# Mutating a nanobody against a sponge beta-catenin-like protein

The target is the beta-catenin-like protein 1 N-terminal domain-containing protein of Amphimedon queenslandica, possibly just one domain of it. The binder is a 126-residue nanobody, numbered sequentially along its chain, as is the target.

Target sequence: MPEGELTDEQKLKLLQNLSDDEDENPEVLDAGAVKRMLLSFEKQVLKNQEMRIKFPDQPDKFMESELELNDEIQSLHIISTVPQYYSLLIGARTINTLCGLLTHDNSDICIAVIDLLQELTDTSSIDETEYTEALVEELLNEKVRKY

Starting design: DVQLVESGGGLVQAGGSLRLSCAASGFTFSDYSMYWGRQAPGKGREWVSGISRNGNMIAYASSVKGRFTISRDNAKNTLYLQMNNLKPEDTALYYCVKKSRSYGGGLSGDDDYDYWGQGTQVTVSS

Folding the sequences together gives this model.
Amino acid sequence: MPEGELTDEQKLKLLQNLSDDEDENPEVLDAGAVKRMLLSFEKQVLKNQEMRIKFPDQPDKFMESELELNDEIQSLHIISTVPQYYSLLIGARTINTLCGLLTHDNSDICIAVIDLLQELTDTSSIDETEYTEALVEELLNEKVRKY
Amino acid sequence: DVQLVESGGGLVQAGGSLRLSCAASGFTFSDYSMYWGRQAPGKGREWVSGISRNGNMIAYASSVKGRFTISRDNAKNTLYLQMNNLKPEDTALYYCVKKSRSYGGGLSGDDDYDYWGQGTQVTVSS
Repeated sequence: MPEGELTDEQKLKLLQNLSDDEDENPEVLDAGAVKRMLLSFEKQVLKNQEMRIKFPDQPDKFMESELELNDEIQSLHIISTVPQYYSLLIGARTINTLCGLLTHDNSDICIAVIDLLQELTDTSSIDETEYTEALVEELLNEKVRKY
Repeated sequence: DVQLVESGGGLVQAGGSLRLSCAASGFTFSDYSMYWGRQAPGKGREWVSGISRNGNMIAYASSVKGRFTISRDNAKNTLYLQMNNLKPEDTALYYCVKKSRSYGGGLSGDDDYDYWGQGTQVTVSS
């Protein structure tokens, strides 16, 4: 099956067959999906930490985990489209984990985190700034900014 | 179905060059890091190179750094490996690899299903 868009027929079948009790997986970013994304991110952070600890002078053995960590960080950008779920980032302590990564030895990881935090705190396209304010408060409470 | 089809292997003299391609289908290619691995006769699989989904992060095994260049074309769903200054120790079956993402696939990402192509043979004669 080619990757890419569903055909018009496939889209129509999906809509017409919604009466079936199958585990539907709509293309909506809901709270459950966000929680799973955050868990996946946290897990990859731990895996990268473990690989660097186990192989501290052997980049050939830990660099794969850094590419995967980078991709996990990139995947979190979509959360900026659902700021009503920023409370999940706070509750899962994801902001704390992101701040810890700002001192990562791989500067590409640090840059990826900065870019993500900049997007999540950007209010230019958001009418409800209360969500970004809560996120900014959590960032300010993190001790990474206070040596 | 995920399909990864490698091509471009062959027999080449030491010091020569080859360019491998991997045609990917069955998944959204631009959402995933992609990798090249290899397996020499009688040895285990070896990580060779990886590239992030948008190409902003690239890594190489120390044995190939400076000689091999990984790239991708997300519009064509294709991964590439340019191999220059080939050595007999580069002789191996080369695989295109898609690693599973742990989100949505379970909480044990290390055990998630990875996809490897059939491979393309590279043989470097001295």

The starting design sits mainly against an acidic, helical stretch of the target, from D60 to Q74. In CDR1, S33 hydrogen-bonds to target D71 and Y35 to target E68. In CDR2, R53 also meets D71, while M57 and A59 cover a patch around target L67 and M63. CDR3 reaches target E64, S40 and M37, and framework S62 hydrogen-bonds to target D60.

Every structure and outcome here is computed, and nothing is measured in a lab. Each round mutates the best design so far, called the reference, and is compared with it.

## Round 1: Y35R, S52T, L107Y

Problem: Y35 packs against target E64 and E68 and hydrogen-bonds to E68. S52 grazes target L67, N70 and D71, while L107 in CDR3 has no steady contact. Is this trio an upgrade?

Solution: Yes, a large predicted upgrade, and it becomes the reference. R35 forms a salt bridge with target E64 and packs on L67, T52 packs where serine only grazed, and Y107 makes no lasting contact. The pose shifts, adding salt bridges from R53 to target D71 and K99 to target E68, though S33 loses its backbone bond. A positive charge and an extra methyl plausibly suit this surface, but no single mutation can take the credit.

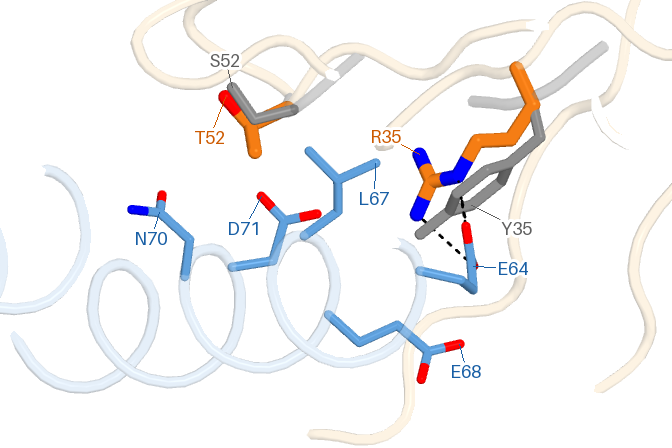
Y35R and S52T near target E64, L67, E68, N70 and D71, with old side chains gray, new ones orange and target residues blue. These views use one predicted model apiece and draw its polar contacts as dashes; the text goes by what most predictions agree on, which may be fewer bonds.

## Round 2: S102I

Problem: S102 in CDR3 hydrogen-bonds to target S40 and E72. Hypothetically, would isoleucine make binding worse or better?

Solution: Better, by prediction, so S102I joins the reference. I102 has no steady contact, but R101 gains a hydrogen bond to target Q44, and both R101 and R35 now pair with target E68, replacing K99. The benefit seems indirect, perhaps through a resettled loop.

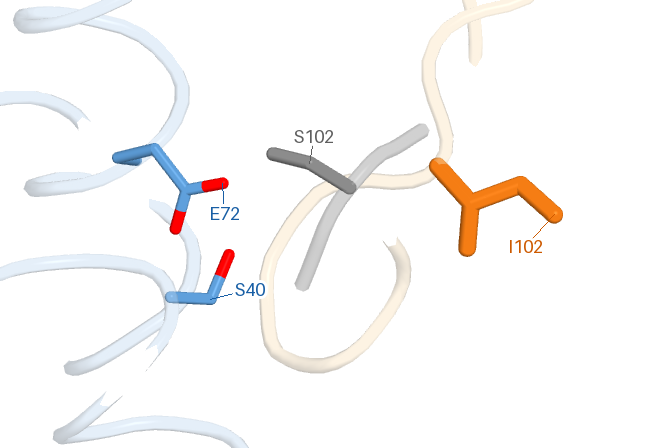
S102I beside target S40 and E72.

## Round 3: S33R

Problem: S33 in CDR1 hydrogen-bonds to target D71. Does arginine improve complementarity here?

Solution: No, predicted binding worsens sharply, and the reference stands. No reliable pose emerges. Although the charge suits an aspartate, arginine is probably too long for a space that serine fits.

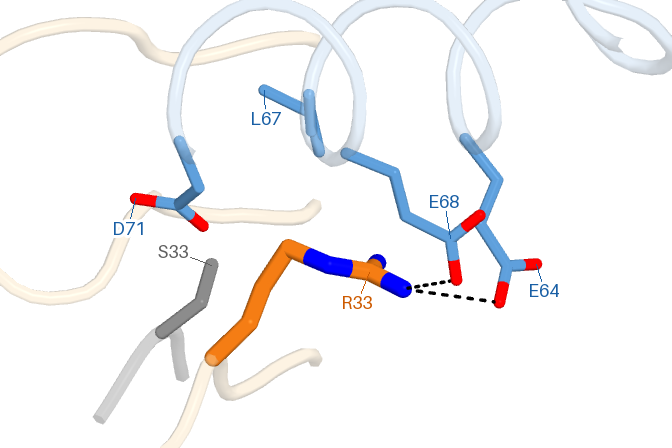
S33R with target E64, L67, E68 and D71.

## Round 4: N54R, G104A, G105Y

Problem: N54 in CDR2 brushes target Q74. In CDR3, G104 bonds through its backbone to target E72, and G105 skims target R36, M37 and S40. Are these mutations an upgrade?

Solution: No, a large predicted downgrade, and they are dropped. R54 hydrogen-bonds to target Q74 and Y105 packs on target S40 and K43, but A104 loses contact. The pose shifts, separating R35 and R101 from target E68. Replacing both glycines may distort the loop.

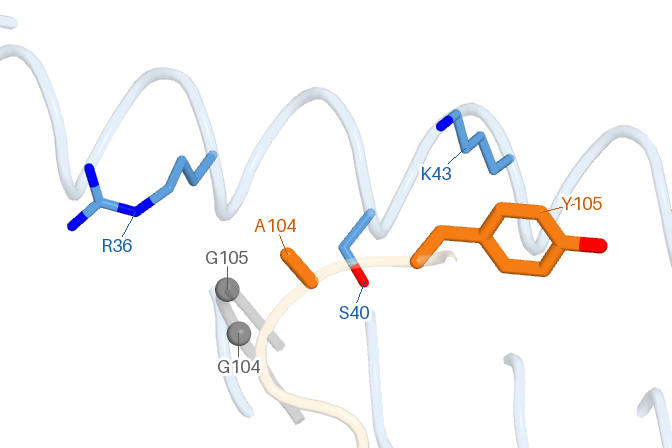
G105Y and G104A near target R36, S40 and K43, with the old binder laid onto the new pose.

## Round 5: R35S

Problem: R35 forms salt bridges with target E64 and E68 and packs on L67. Would serine be expected to bind worse or better?

Solution: Much worse in the model, so R35 stays. S35 manages only a hydrogen bond to target E64, the pose shifts, and S33 loses its bond to target D71. Serine seems to lack the reach and charge to span the glutamates.

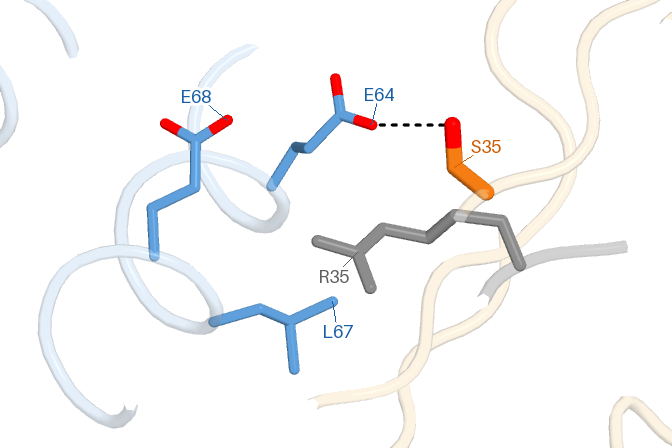
R35S facing target E64, L67 and E68.

## Round 6: S33N, G50L, I51V

Problem: S33 hydrogen-bonds to target D71, while G50 and I51 in CDR2 lie at the edge of contact with target L67. Do these mutations improve the fit?

Solution: No, computed binding falls steeply, and none is kept. The complex has no dependable pose. Crowding at 33 or 50 is plausible, though the mutations cannot be judged separately.

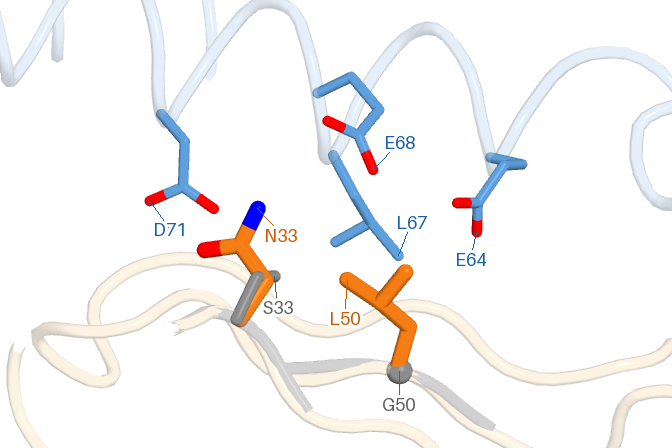
G50L and S33N laid onto the earlier pose, with target E64, L67, E68 and D71.

## Round 7: R53K, N54T, G104R

Problem: R53 holds target D71 through hydrogen bonds, packing and a salt bridge. N54 brushes target Q74, and the G104 backbone bonds to target E72. Is this set an upgrade?

Solution: No, a predicted downgrade that leaves the reference in place. K53 hydrogen-bonds to target S75 instead of D71, T54 still only brushes Q74, and R104 has no steady partner. R35 and R101 also lose target E68. Lysine may be a poor substitute for arginine's branched bonding group, but losing the glycine could equally be responsible.

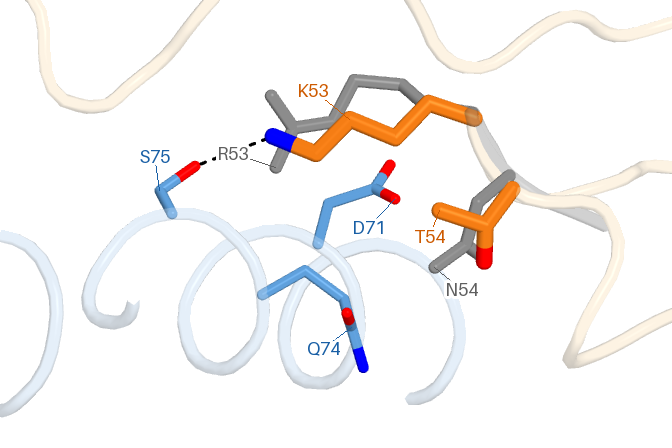
R53K and N54T beside target D71, Q74 and S75.

## Round 8: R101W

Problem: R101 in CDR3 forms salt bridges with target E68 and E72 and hydrogen-bonds to Q44. Hypothetically, is tryptophan worse or better here?

Solution: Worse, the model predicts, so R101 remains. W101 finds no stable contact, and R35 and Y103 lose their bonds to target E68. A neutral ring likely cannot replace a charge between acidic residues.

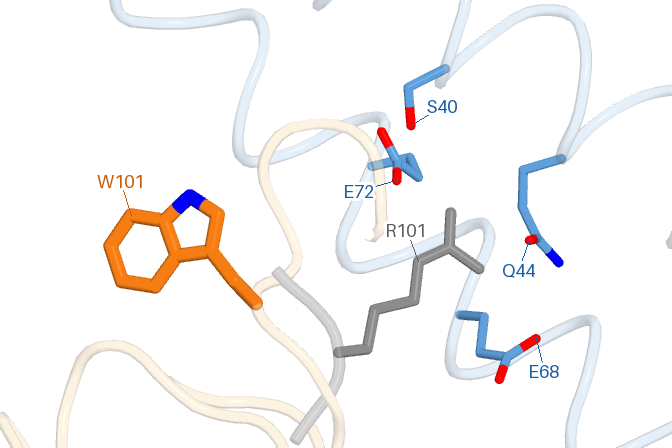
R101W with target S40, Q44, E68 and E72.

## Round 9: R35W

Problem: R35 bridges target E64 and E68 while lying against L67. Does tryptophan improve complementarity?

Solution: No, predicted binding is far weaker, and the mutation is discarded. No trustworthy pose results. With serine also faring badly, and tyrosine present in the weaker starting design, this position appears to need a flexible positive side chain more than bulk.

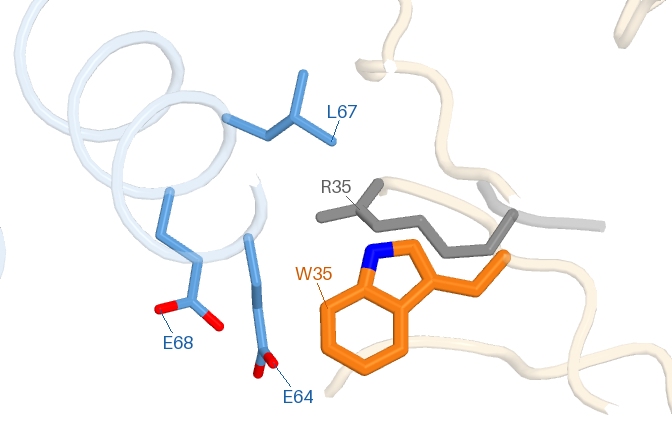
R35W facing target E64, L67 and E68.

## Round 10: G105P

Problem: G105 makes only glancing contact with target R36, M37 and S40. Is proline an upgrade?

Solution: No, it is a computed downgrade, and glycine stays. The pose shifts, and P105 packs on target E27, L29 and I78. Meanwhile R35 loses target E68 and R53 loosens on target D71. Proline's rigid backbone may redirect the loop at the expense of these central contacts.

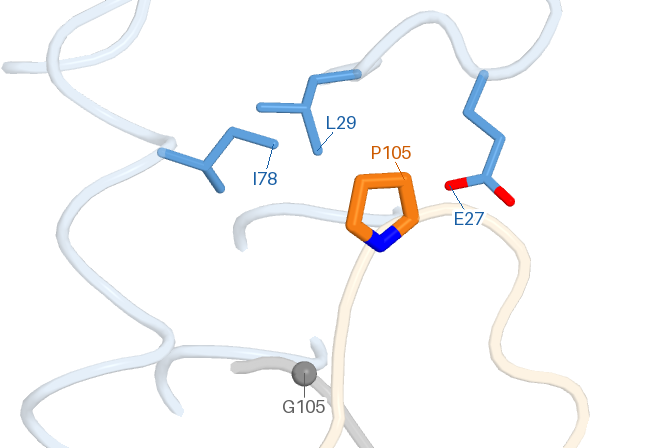
G105P near target E27, L29 and I78, with the old binder laid onto the new pose.

## Round 11: N54H, A59L, I102K

Problem: N54 brushes target Q74, A59 packs on target M63 and L67, and I102 has no steady contact. Would these mutations make predicted binding worse or better?

Solution: Far worse in prediction, and the reference holds. The model cannot place the binder with confidence. Leucine may overfill the space at 59, although either accompanying mutation could contribute.

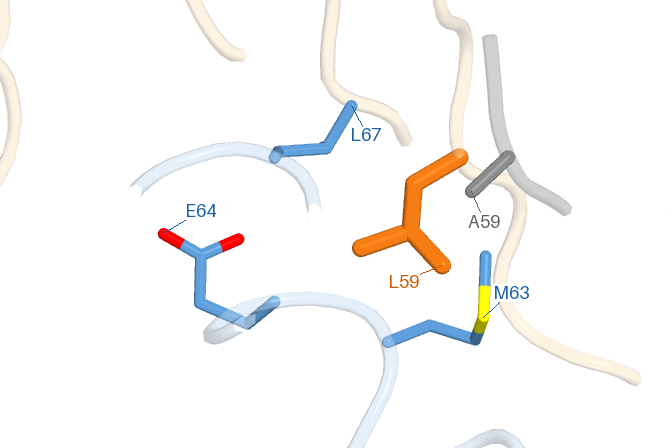
A59L beside target M63, E64 and L67.

## Round 12: G50M, R101N, Y103T

Problem: G50 grazes target L67, and R101 engages target Q44, E68 and E72. Y103 in CDR3 hydrogen-bonds to target E68 and packs on E68, D71 and E72. Does this trio improve complementarity?

Solution: No, modelled binding drops heavily, so all are dropped. There is no credible pose to inspect. Shortening two well-connected side chains probably hurts, and methionine may crowd position 50.

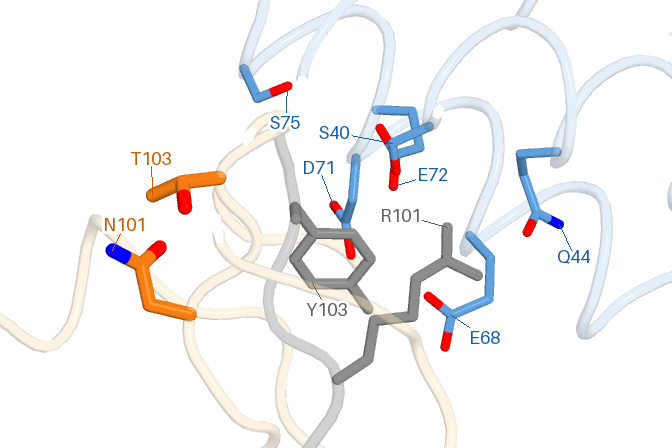
Y103T and R101N with target S40, Q44, E68, D71, E72 and S75.

## Round 13: G104K

Problem: G104 hydrogen-bonds to target E72 through its backbone. Is lysine an upgrade?

Solution: No, a predicted downgrade, so G104 is retained. K104 has no steady contact, R35 and R101 lose target E68, and R101 loses target Q44. The same losses accompany alanine and arginine here, suggesting that the loop needs a backbone shape that glycine adopts most easily.

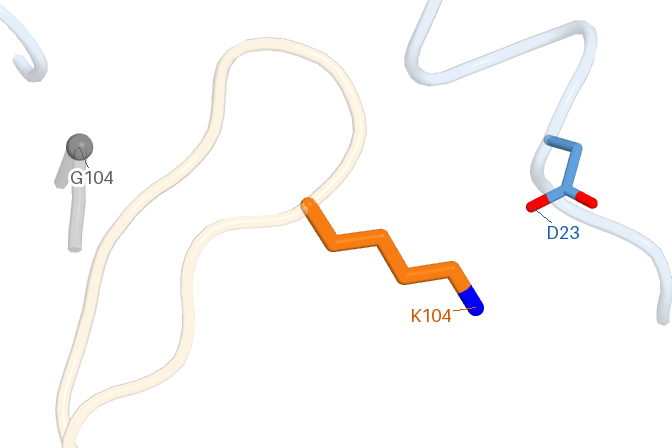
G104K near target D23, with the old binder laid onto the new pose.

## Round 14: M57Q

Problem: M57 in CDR2 packs on target E66, L67, N70 and D108. Hypothetically, would glutamine bind worse or better?

Solution: Much worse by computation, and methionine stays. The pose becomes uncertain. Glutamine is similar in length but polar, so this patch probably depends on nonpolar packing against target L67 and its neighbours' carbon chains.

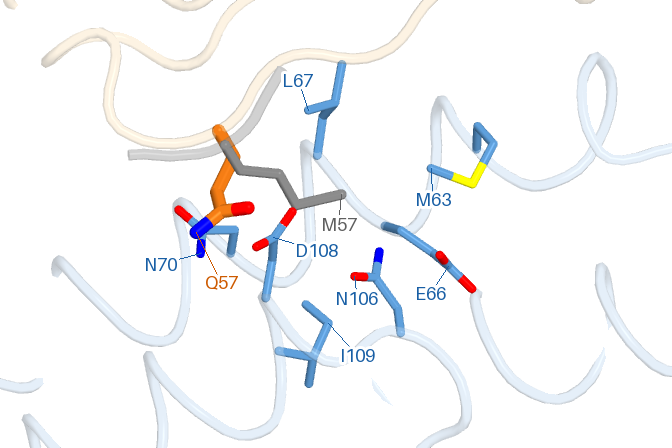
M57Q among target M63, E66, L67, N70, N106, D108 and I109.

## Round 15: N56K

Problem: N56 in CDR2 hydrogen-bonds to target N70. Does lysine improve complementarity?

Solution: Yes, predicted binding improves, and N56K enters the reference. K56 gives up the hydrogen bond and gains no steady partner, so the contacts do not explain the result. Longer-range attraction to the acidic target is one possibility.

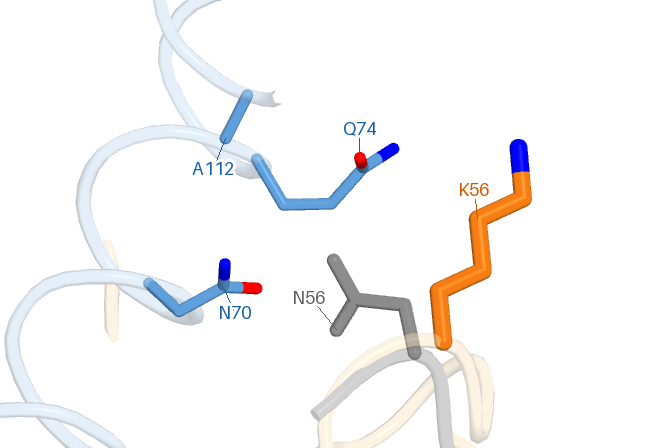
N56K near target N70, Q74 and A112.

## Round 16: Y115L

Problem: Y115 in CDR3 has no steady contact with the target. Is leucine an upgrade?

Solution: No, more of a sidegrade in the prediction, and the reference is unchanged. L115 also makes no lasting contact, which suggests that this position contributes little to the interface.

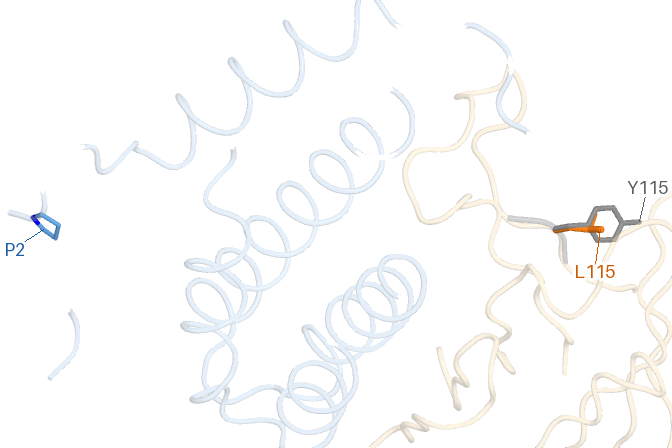
Y115L with target P2.

## Round 17: Y103S

Problem: Y103 lies against target E68, D71 and E72 and hydrogen-bonds to E68. Would serine be expected to bind worse or better?

Solution: Far worse, as modelled, so tyrosine remains. S103 loses steady contact and the pose shifts, parting R35 from target E68 and R101 from target Q44. Serine keeps a hydroxyl but lacks the ring that apparently positions it and supplies the packing.

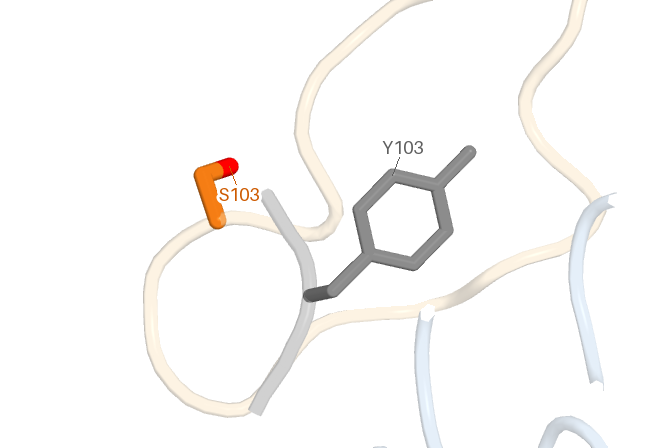
Y103S, with the old binder laid onto the new pose and no target residue close enough to draw.

## Round 18: Y103H, G105A, D112M

Problem: Y103 bonds to target E68 and packs on E68, D71 and E72. G105 skims target R36, M37 and S40, and D112 in CDR3 has no steady contact. Do these mutations improve the fit?

Solution: No, predicted binding declines sharply, and none is carried forward. H103 packs on target S75 instead, A105 just grazes target R36, and M112 finds no partner. The pose shifts, and R35 again loses target E68. Histidine may lack tyrosine's reach, though its effect is not isolated.

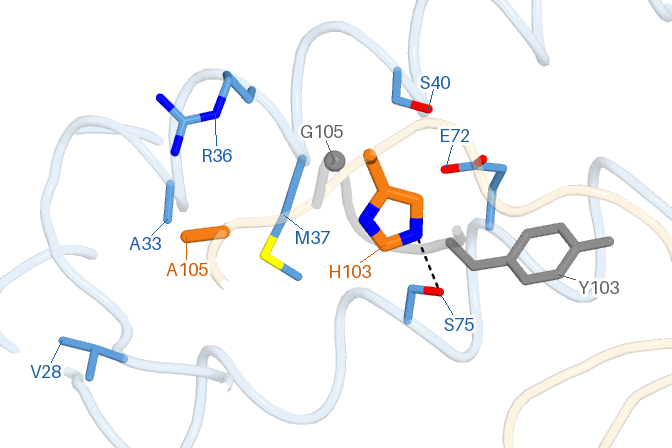
Y103H and G105A near target V28, A33, R36, M37, S40, E72 and S75, with the old binder laid onto the new pose.

## The final design: Y35R, S52T, N56K, S102I, L107Y

The best design comes from round 15. It has a confidently modelled interface and is predicted to bind far better than the start.

Final sequence: DVQLVESGGGLVQAGGSLRLSCAASGFTFSDYSMRWGRQAPGKGREWVSGITRNGKMIAYASSVKGRFTISRDNAKNTLYLQMNNLKPEDTALYYCVKKSRIYGGGYSGDDDYDYWGQGTQVTVSS

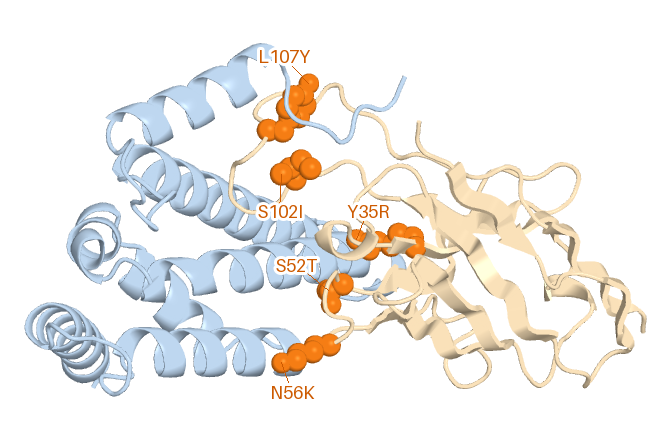
The whole final complex, with the target pale blue, the binder pale orange and side chains that differ from the start as orange spheres.

## What this target wants from a binder

The predictions favor well-placed positive side chains along the target's acidic helix. Binder R35 spans target E64 and E68, with K99 also on E64. R101 links target E68, E72 and Q44, and R53 holds target D71. Around them, the predictions favor a small S33 beside target D71, the ring and hydroxyl of Y103 at target E68, and nonpolar M57 against target L67. T52 and A59 add close packing, while framework W47 and S62 bond to target E64 and D60.

They also favor glycine at binder positions 104 and 105, probably for loop shape, and I102 and K56, although neither has a steady contact.

The predictions argue against swapping R35 or R101 for neutral residues, shrinking Y103, making position 57 polar or placing arginine at 33. Larger residues at 50 and 59 look risky too, though they appear only in combinations. Above all, a new contact or an added charge is not expected to pay if it disturbs the binder's hold on target E68 and D71.